# Mutating a nanobody against a ferric uptake regulation protein

The target is the ferric uptake regulation protein of an Actinomycetota bacterium.

Target sequence: MHHAPEILKKEGHKLTPQRLLVWRVLEEGKHYTANQIHEKIIKKLPGVDLVTVYRTLELLSKHNFVQESTFDSGPAHYEITDQIGHTHVVCRQCKRIEHFEEEKLLTMIKEVCKKKNFDTENIEINISATCKSCLSKAN

Starting nanobody, numbered sequentially along the chain: QVQLQESGGGLVEAGGSLRLSCLGSGLIYSFILMGWFRQAPGKEREFVASISRRGTRTNYADSVKGRFTISRDNAKNTVYLQMSSLKPEDTAVYYCAGFKSLLDYVWGQGTQVTVSS

Here is the predicted structure of the unmutated complex.
Amino acid sequence: MHHAPEILKKEGHKLTPQRLLVWRVLEEGKHYTANQIHEKIIKKLPGVDLVTVYRTLELLSKHNFVQESTFDSGPAHYEITDQIGHTHVVCRQCKRIEHFEEEKLLTMIKEVCKKKNFDTENIEINISATCKSCLSKAN
Amino acid sequence: QVQLQESGGGLVEAGGSLRLSCLGSGLIYSFILMGWFRQAPGKEREFVASISRRGTRTNYADSVKGRFTISRDNAKNTVYLQMSSLKPEDTAVYYCAGFKSLLDYVWGQGTQVTVSS
């Protein structure tokens, strides 16, 4: 059993094996719904219920280790807060933020840094552009 | 490994203000979360405030909400704690912490804050 970090101790929370599995799924660096996280966990630990996943996500979100995103009207997605390596495109006009994963780009950046004898701690790619919606607005 | 160094502590009268700084020896942007904790004599270390990597999420202990503000300046590689309306019960050693993951975190050396009545 892992000891709880100081930020969690005030509430008496334990990092049970089930809760650590939730965290490890999120460490994959992707967005997941609670159901998707649950489906991955039960492959390793059958009998973990969906309520445990929600309670864990609530705990981690409360302390800002995890962030919740709602895309349109679908179920909420969860990910590690402010992840490194997410590529963002920001429209200069409407300020809409789109982000995407491009694993080849990130791999290339890490390889370049390694060849230069740097251990990559942070990669931030910010792209300023004008989205097509803003470019095509009727006046 | 990134090391954290706090500064800005000192003696201040009740009702006064103080700003703490936490400077990293390496990029603090590598931490998913940074925070301030405090420990008064004879007490356990307690959470004060936290801020996410890009500063989009903050959290505060109930005892400091409305009086303390956490912020960060990634260009200066520094996290700040602006303390206002200080009370004698805020007297403690204040520690900066950085979390690379849920279980992988580091502490600074601490800076003393003393609030006189």

All structures and binding effects described here come from computation, and none has been measured.

1. With S30N, the binder is predicted to bind the target much as before. Neither serine nor asparagine at this CDR1 position keeps a lasting contact with the target. Binder N59 loses its hydrogen bond to the backbone of target K62 at no evident cost, and the starting design remains the best design so far.

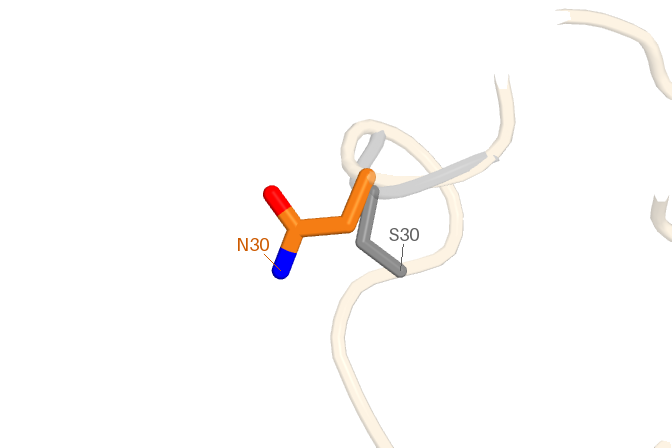
S30N, with the old side chain in gray and the new one in orange; target residues, blue in close-ups, are too distant to appear. These views use one predicted model apiece and draw its polar contacts as dashes; only those that persist from model to model count as bonds in the text.

2. Once S101I+L102I is made, the binder is predicted to grip the target far more loosely than the best design so far does. In the unchanged CDR3, L102 nestles against the target's hydrophobic L15, W23, L60 and F65, while S101 only grazes W23, E27 and F65. The variant cannot be placed reliably on the target. Two isoleucines, which branch close to the backbone, may fit this patch poorly, though either mutation could be responsible. Both are dropped.

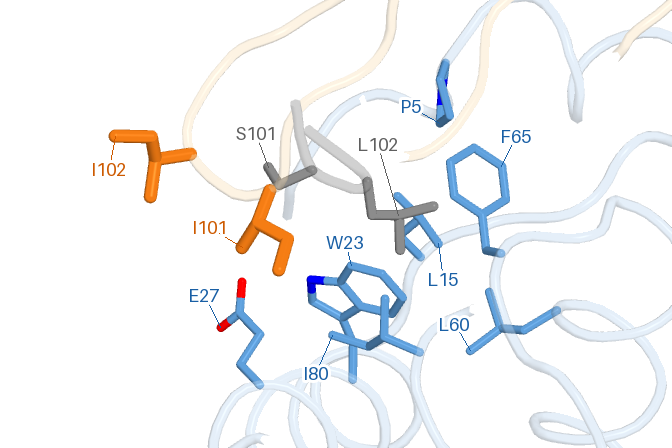
S101I+L102I on the earlier pose, with target P5, L15, W23, E27, L60, F65 and I80.

3. Here L27Q is examined, and predicted binding is essentially unaffected. Binder position 27, in CDR1, has no stable target partner as either leucine or glutamine, which probably explains why its polarity matters so little. Leucine stays.

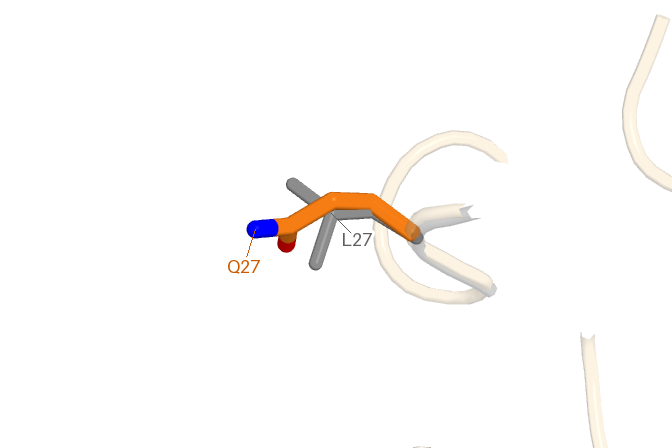
L27Q, with no target residue near enough to draw.

4. In simulations of the complex, the L27M+T56S variant is predicted to bind about as favorably as the best design so far. Binder position 27 again stays out of the interface. In CDR2, serine retains threonine's hydroxyl group and its hydrogen bond to target D82, so the methyl group seems dispensable in this design. Neither mutation is kept.

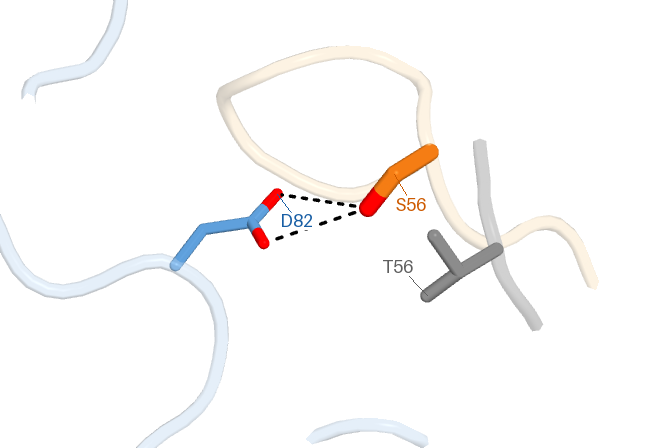
T56S beside target D82.

5. With S30M in place, affinity is expected to stay put. The longer, hydrophobic side chain finds no lasting partner on the target. Binder T58 and N59 lose their hydrogen bonds to target N64 and K62, and binder L103 leaves target H2, suggesting that these contacts contribute little. The starting design is retained.

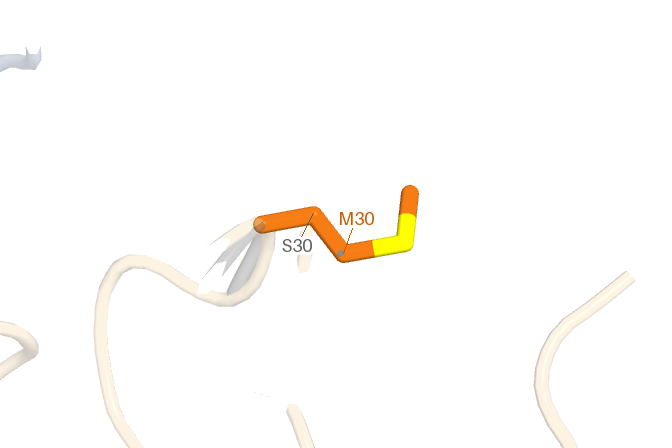
S30M, with no target residue within drawing distance.

6. With F99V+Y105E, both in CDR3, the binder is predicted to bind about as avidly as before. The smaller V99 still touches target F65 but no longer reaches I7. E105 rests on target P5 as the tyrosine does and adds a hydrogen bond to the backbone of E6. Elsewhere, binder I32, R45 and T58 lose contacts with target F65, E6 and N64, respectively. Gains and losses may offset each other, and the pair is set aside.

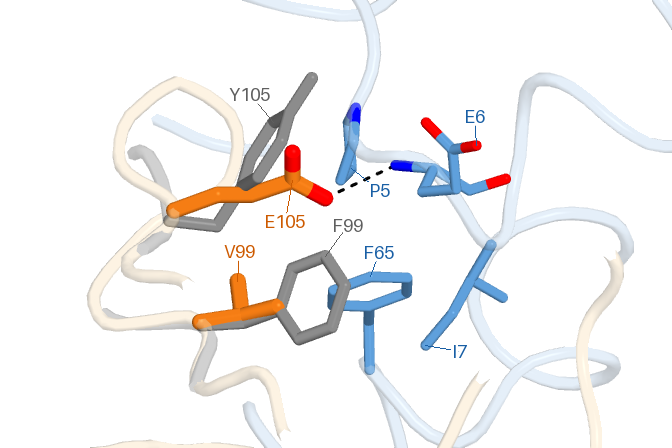
F99V+Y105E with target P5, E6, I7 and F65.

7. Once I32N+L103S is made, the binder is expected to hold the target more loosely than the best design so far does. In CDR1, I32 lies against target W23, F65 and I80, whereas asparagine keeps only I80. In CDR3, L103 meets target H2 and L20, whereas serine merely brushes L15. Binder S101 gains contact with target W23, but the lost hydrophobic packing probably outweighs this. The two effects cannot be separated, and both mutations are discarded.

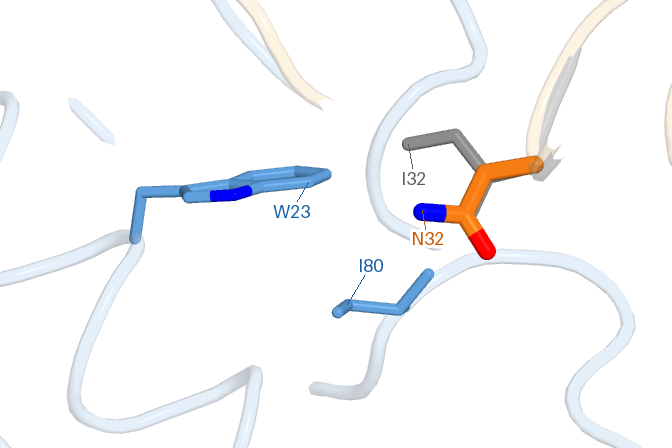
I32N with target W23 and I80.

8. Here L27R+S52Y is examined, and predicted binding is greatly diminished. The small S52 in CDR2 sits against target D82 and hydrogen-bonds to it, while the variant has no dependable bound arrangement. Since binder L27 makes no stable contact, crowding by the tyrosine ring is the likelier cause, although this pair cannot establish it. Neither mutation is carried forward.

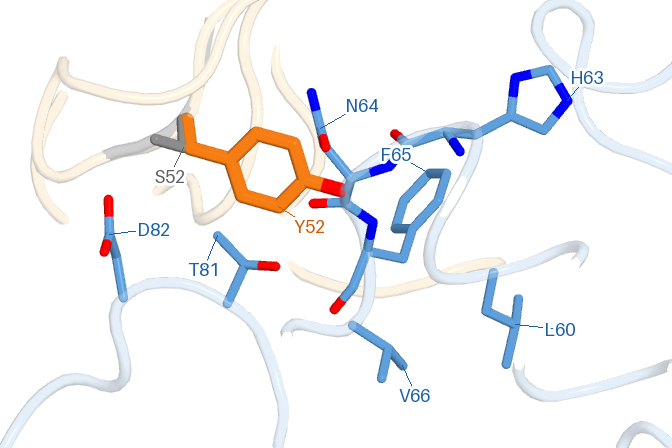
S52Y on the earlier pose, among target residues including N64, F65, T81 and D82.

9. In simulations, the S52K variant is predicted to bind far less favorably than the best design so far. Lysine could in principle replace serine's hydrogen bond to target D82 with a salt bridge, yet no convincing complex emerges. This single mutation shows that binder position 52 is sensitive in its own right, probably because there is room only for a short side chain. Serine stays.

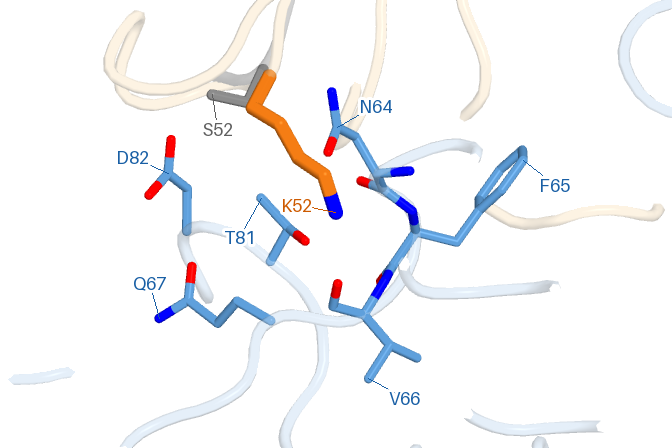
S52K on the earlier pose, with target N64, F65, V66, Q67, T81 and D82.

10. In the case of L27R+S52R, affinity is predicted to fall sharply. Arginine removes the hydroxyl that bonds to target D82, and the variant's placement is too uncertain to reveal new contacts. Tyrosine, lysine and arginine are all much larger than serine, so a size limit at binder position 52 would fit all three results. The starting design remains the best design so far.

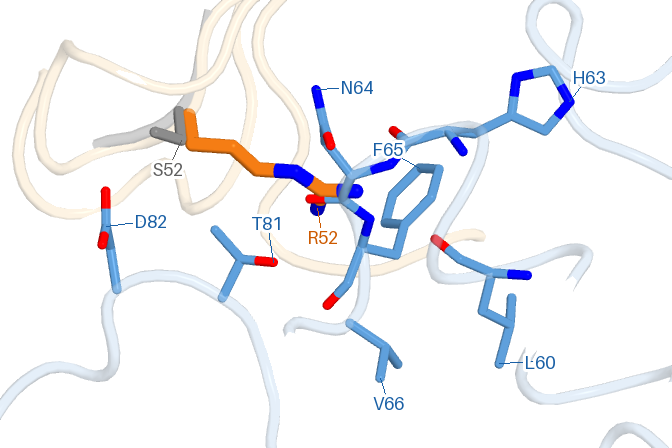
S52R on the earlier pose, near target residues including H63, N64, F65 and D82.

11. With S50L+R57D, the binder is expected to bind far less avidly. In the unchanged CDR2, S50 lightly touches target I7 and N64, and R57 lies along target N64 and T81. No reliable complex is found for the variant. Leucine may crowd the interface, or aspartate may lack the reach and charge of arginine, but the cause is unresolved. Both are dropped.

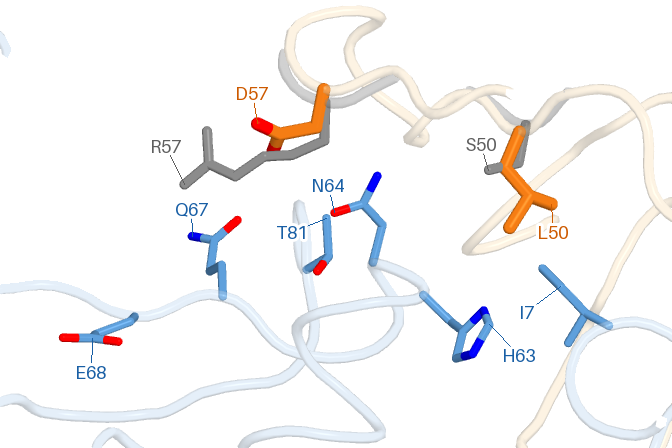
S50L+R57D on the earlier pose, with target I7, H63, N64, Q67, E68 and T81.

12. Once T58K+L103D is made, the binder is predicted to grip the target more tightly than the best design so far does. In CDR2, T58 offers a backbone hydrogen bond to target N64. K58 engages a different, acidic loop, forming a salt bridge with target D119 and lying against E121 with a hydrogen bond between their backbones. In CDR3, D103 preserves leucine's contacts with target H2 and L20 and adds a salt bridge to R24. Binder S101 also gains hydrogen bonds to target W23 and E27, and binder F99 reaches target P5. Each new charge meets an opposite one, which plausibly helps, though neither mutation can be credited alone. This variant becomes the best design so far.

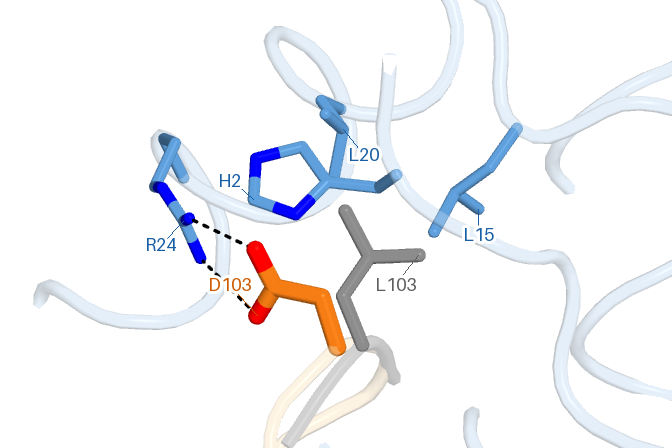
L103D with target H2, L15, L20 and R24.

13. Here R54L is examined in the new design, and predicted binding is enhanced. The CDR2 arginine forms a salt bridge with target D82, touches L106, and uses its backbone to hydrogen-bond to D82 and K110. Leucine keeps the backbone bond and packing with D82, gives up the rest, and settles against target G85, H86 and E101. Binder R53 also loses contact with target I84. A snug nonpolar fit appears to be worth more here than the salt bridge, and R54L is carried forward.

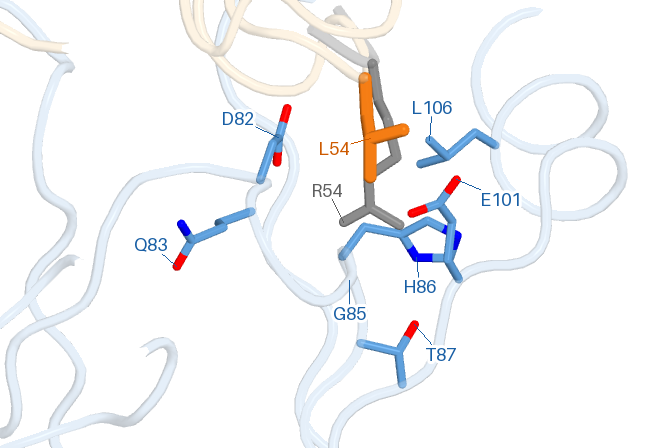
R54L among target residues including D82, G85, H86, E101 and L106.

14. In simulations of the complex, the Y29K variant is predicted to bind more favorably than the best design so far. By this stage the CDR1 tyrosine hydrogen-bonds to target E101, and lysine replaces that bond with salt bridges to both E101 and E103. A flexible, positive side chain seems well matched to these neighboring glutamates. Binder N74, in the framework, gains a hydrogen bond to target E103, and binder S52 gains contact with target T81. Y29K is kept.

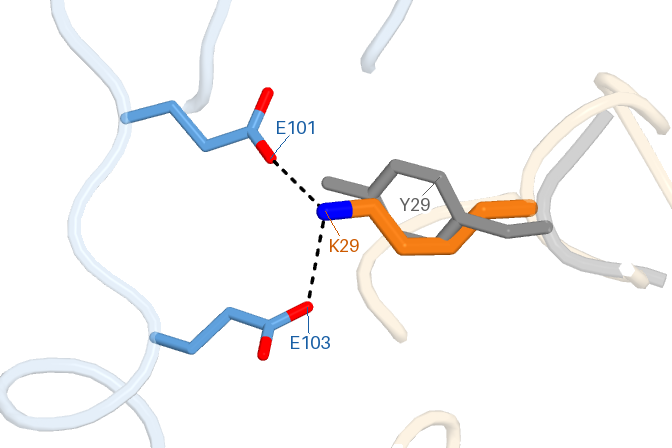
Y29K with target E101 and E103.

15. If R53T is introduced, affinity is expected to decrease. R53 in CDR2 rests on target D82, hydrogen-bonds to the backbones of D82 and Q83, and forms a salt bridge with E101. Threonine still bonds to D82 and Q83 but has no charge to offer E101. Binder K29 and N74 also lose their links to target E103, and binder L54 leaves target G85. The arginine may therefore support a wider network, and it is retained.

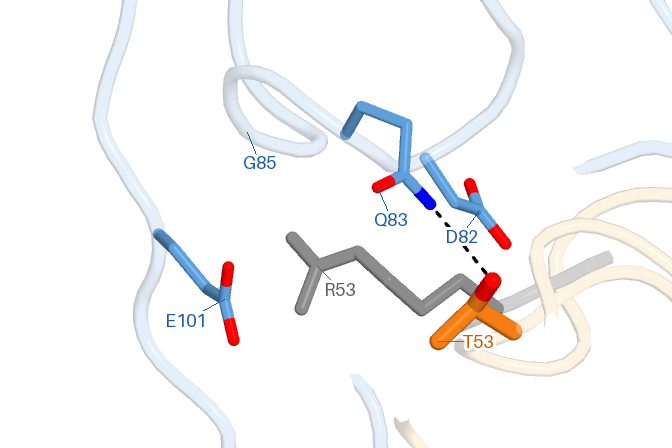
R53T with target D82, Q83, G85 and E101.

16. With T56H, the binder is predicted to bind much less avidly. T56 now sits among target D82, L106 and I123, bonding to D82 through both its side chain and its backbone. Histidine keeps a backbone bond to target I123 and touches D82, H86 and L106, but loses the hydrogen bonds to D82. Binder R57 gains contact with target Q67, while binder S52 parts from target T81 and binder R53 loses its bonds to target Q83 and E101. Given the earlier tolerance of serine, the position seems to favor a small hydroxyl side chain. Threonine stays.

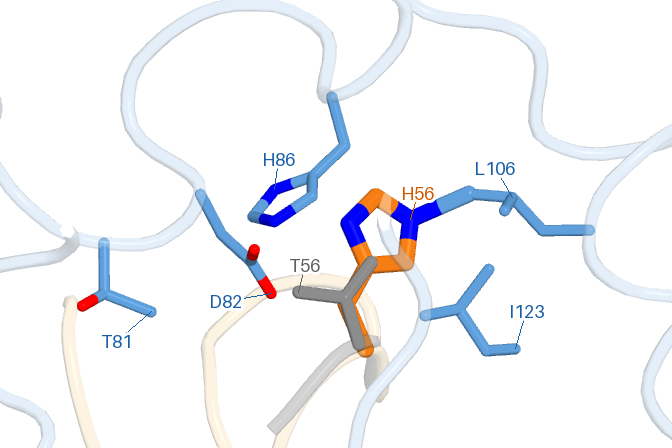
T56H with target T81, D82, H86, L106 and I123.

17. Once L54V is made, the modelled grip is looser than that of the best design so far. Valine keeps the contacts with target D82 but trades leucine's packing against G85, H86 and E101 for contact with L106 and a backbone bond to K110, much like the original arginine. Binder N74 loses its bond to target E103. Hydrophobicity alone is apparently insufficient, and leucine's length and shape probably matter. L54 is retained.

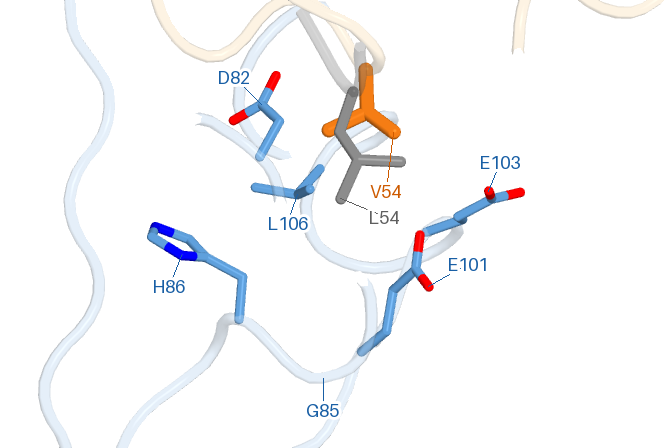
L54V with target D82, G85, H86, E101, E103 and L106.

18. Here D103Q is examined, and predicted binding is about the same. Glutamine keeps the contact with target L20 and touches H2, but the salt bridge to R24 disappears, as do the hydrogen bonds from binder S101 to target W23 and E27. A negative charge at this CDR3 position thus seems optional. With no clear gain, D103 stays.

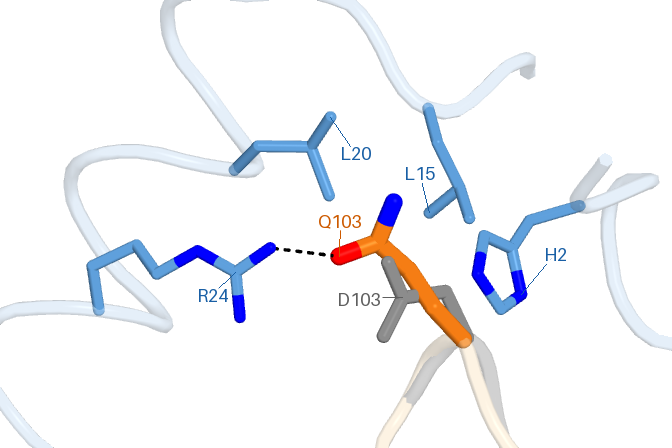
D103Q with target H2, L15, L20 and R24.

The best design overall carries Y29K+R54L+T58K+L103D. It is predicted to bind far better than the starting nanobody, and its interface is modelled with confidence.

Final sequence: QVQLQESGGGLVEAGGSLRLSCLGSGLIKSFILMGWFRQAPGKEREFVASISRLGTRKNYADSVKGRFTISRDNAKNTVYLQMSSLKPEDTAVYYCAGFKSLDDYVWGQGTQVTVSS

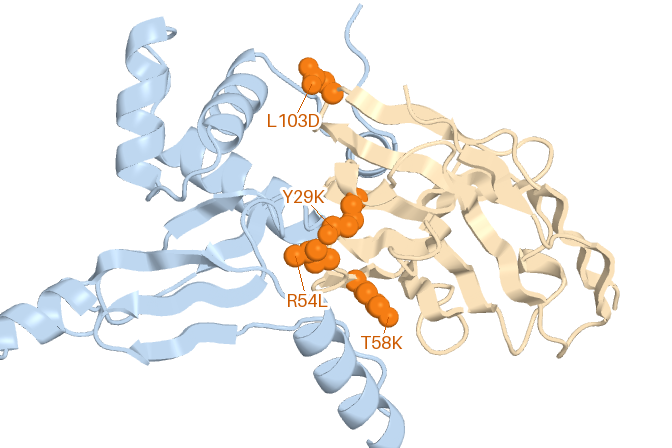
The final complex, with the target in pale blue, the binder in pale orange and the side chains of Y29K+R54L+T58K+L103D as orange spheres.

The predictions favor a binder whose CDR2 fits closely around target D82. That means small hydroxyl side chains at binder positions 52 and 56, arginine at 53, and leucine at 54 to reach target G85, H86 and E101. They also favor positive charges facing the target's acidic patches: binder K29 toward target E101 and E103, and binder K58 toward target D119 and E121, although the evidence for K58 comes only from a paired mutation.

On the hydrophobic patch around target W23 and F65, the predictions support keeping binder I32 and L102, again on the strength of paired mutations. Binder position 103 accepts aspartate or glutamine, while the changes tried at 27 and 30 offer no gain. The changes to avoid are bulky side chains at 52 or 56, shorter ones at 53 or 54, and the combinations S101I+L102I, I32N+L103S and S50L+R57D.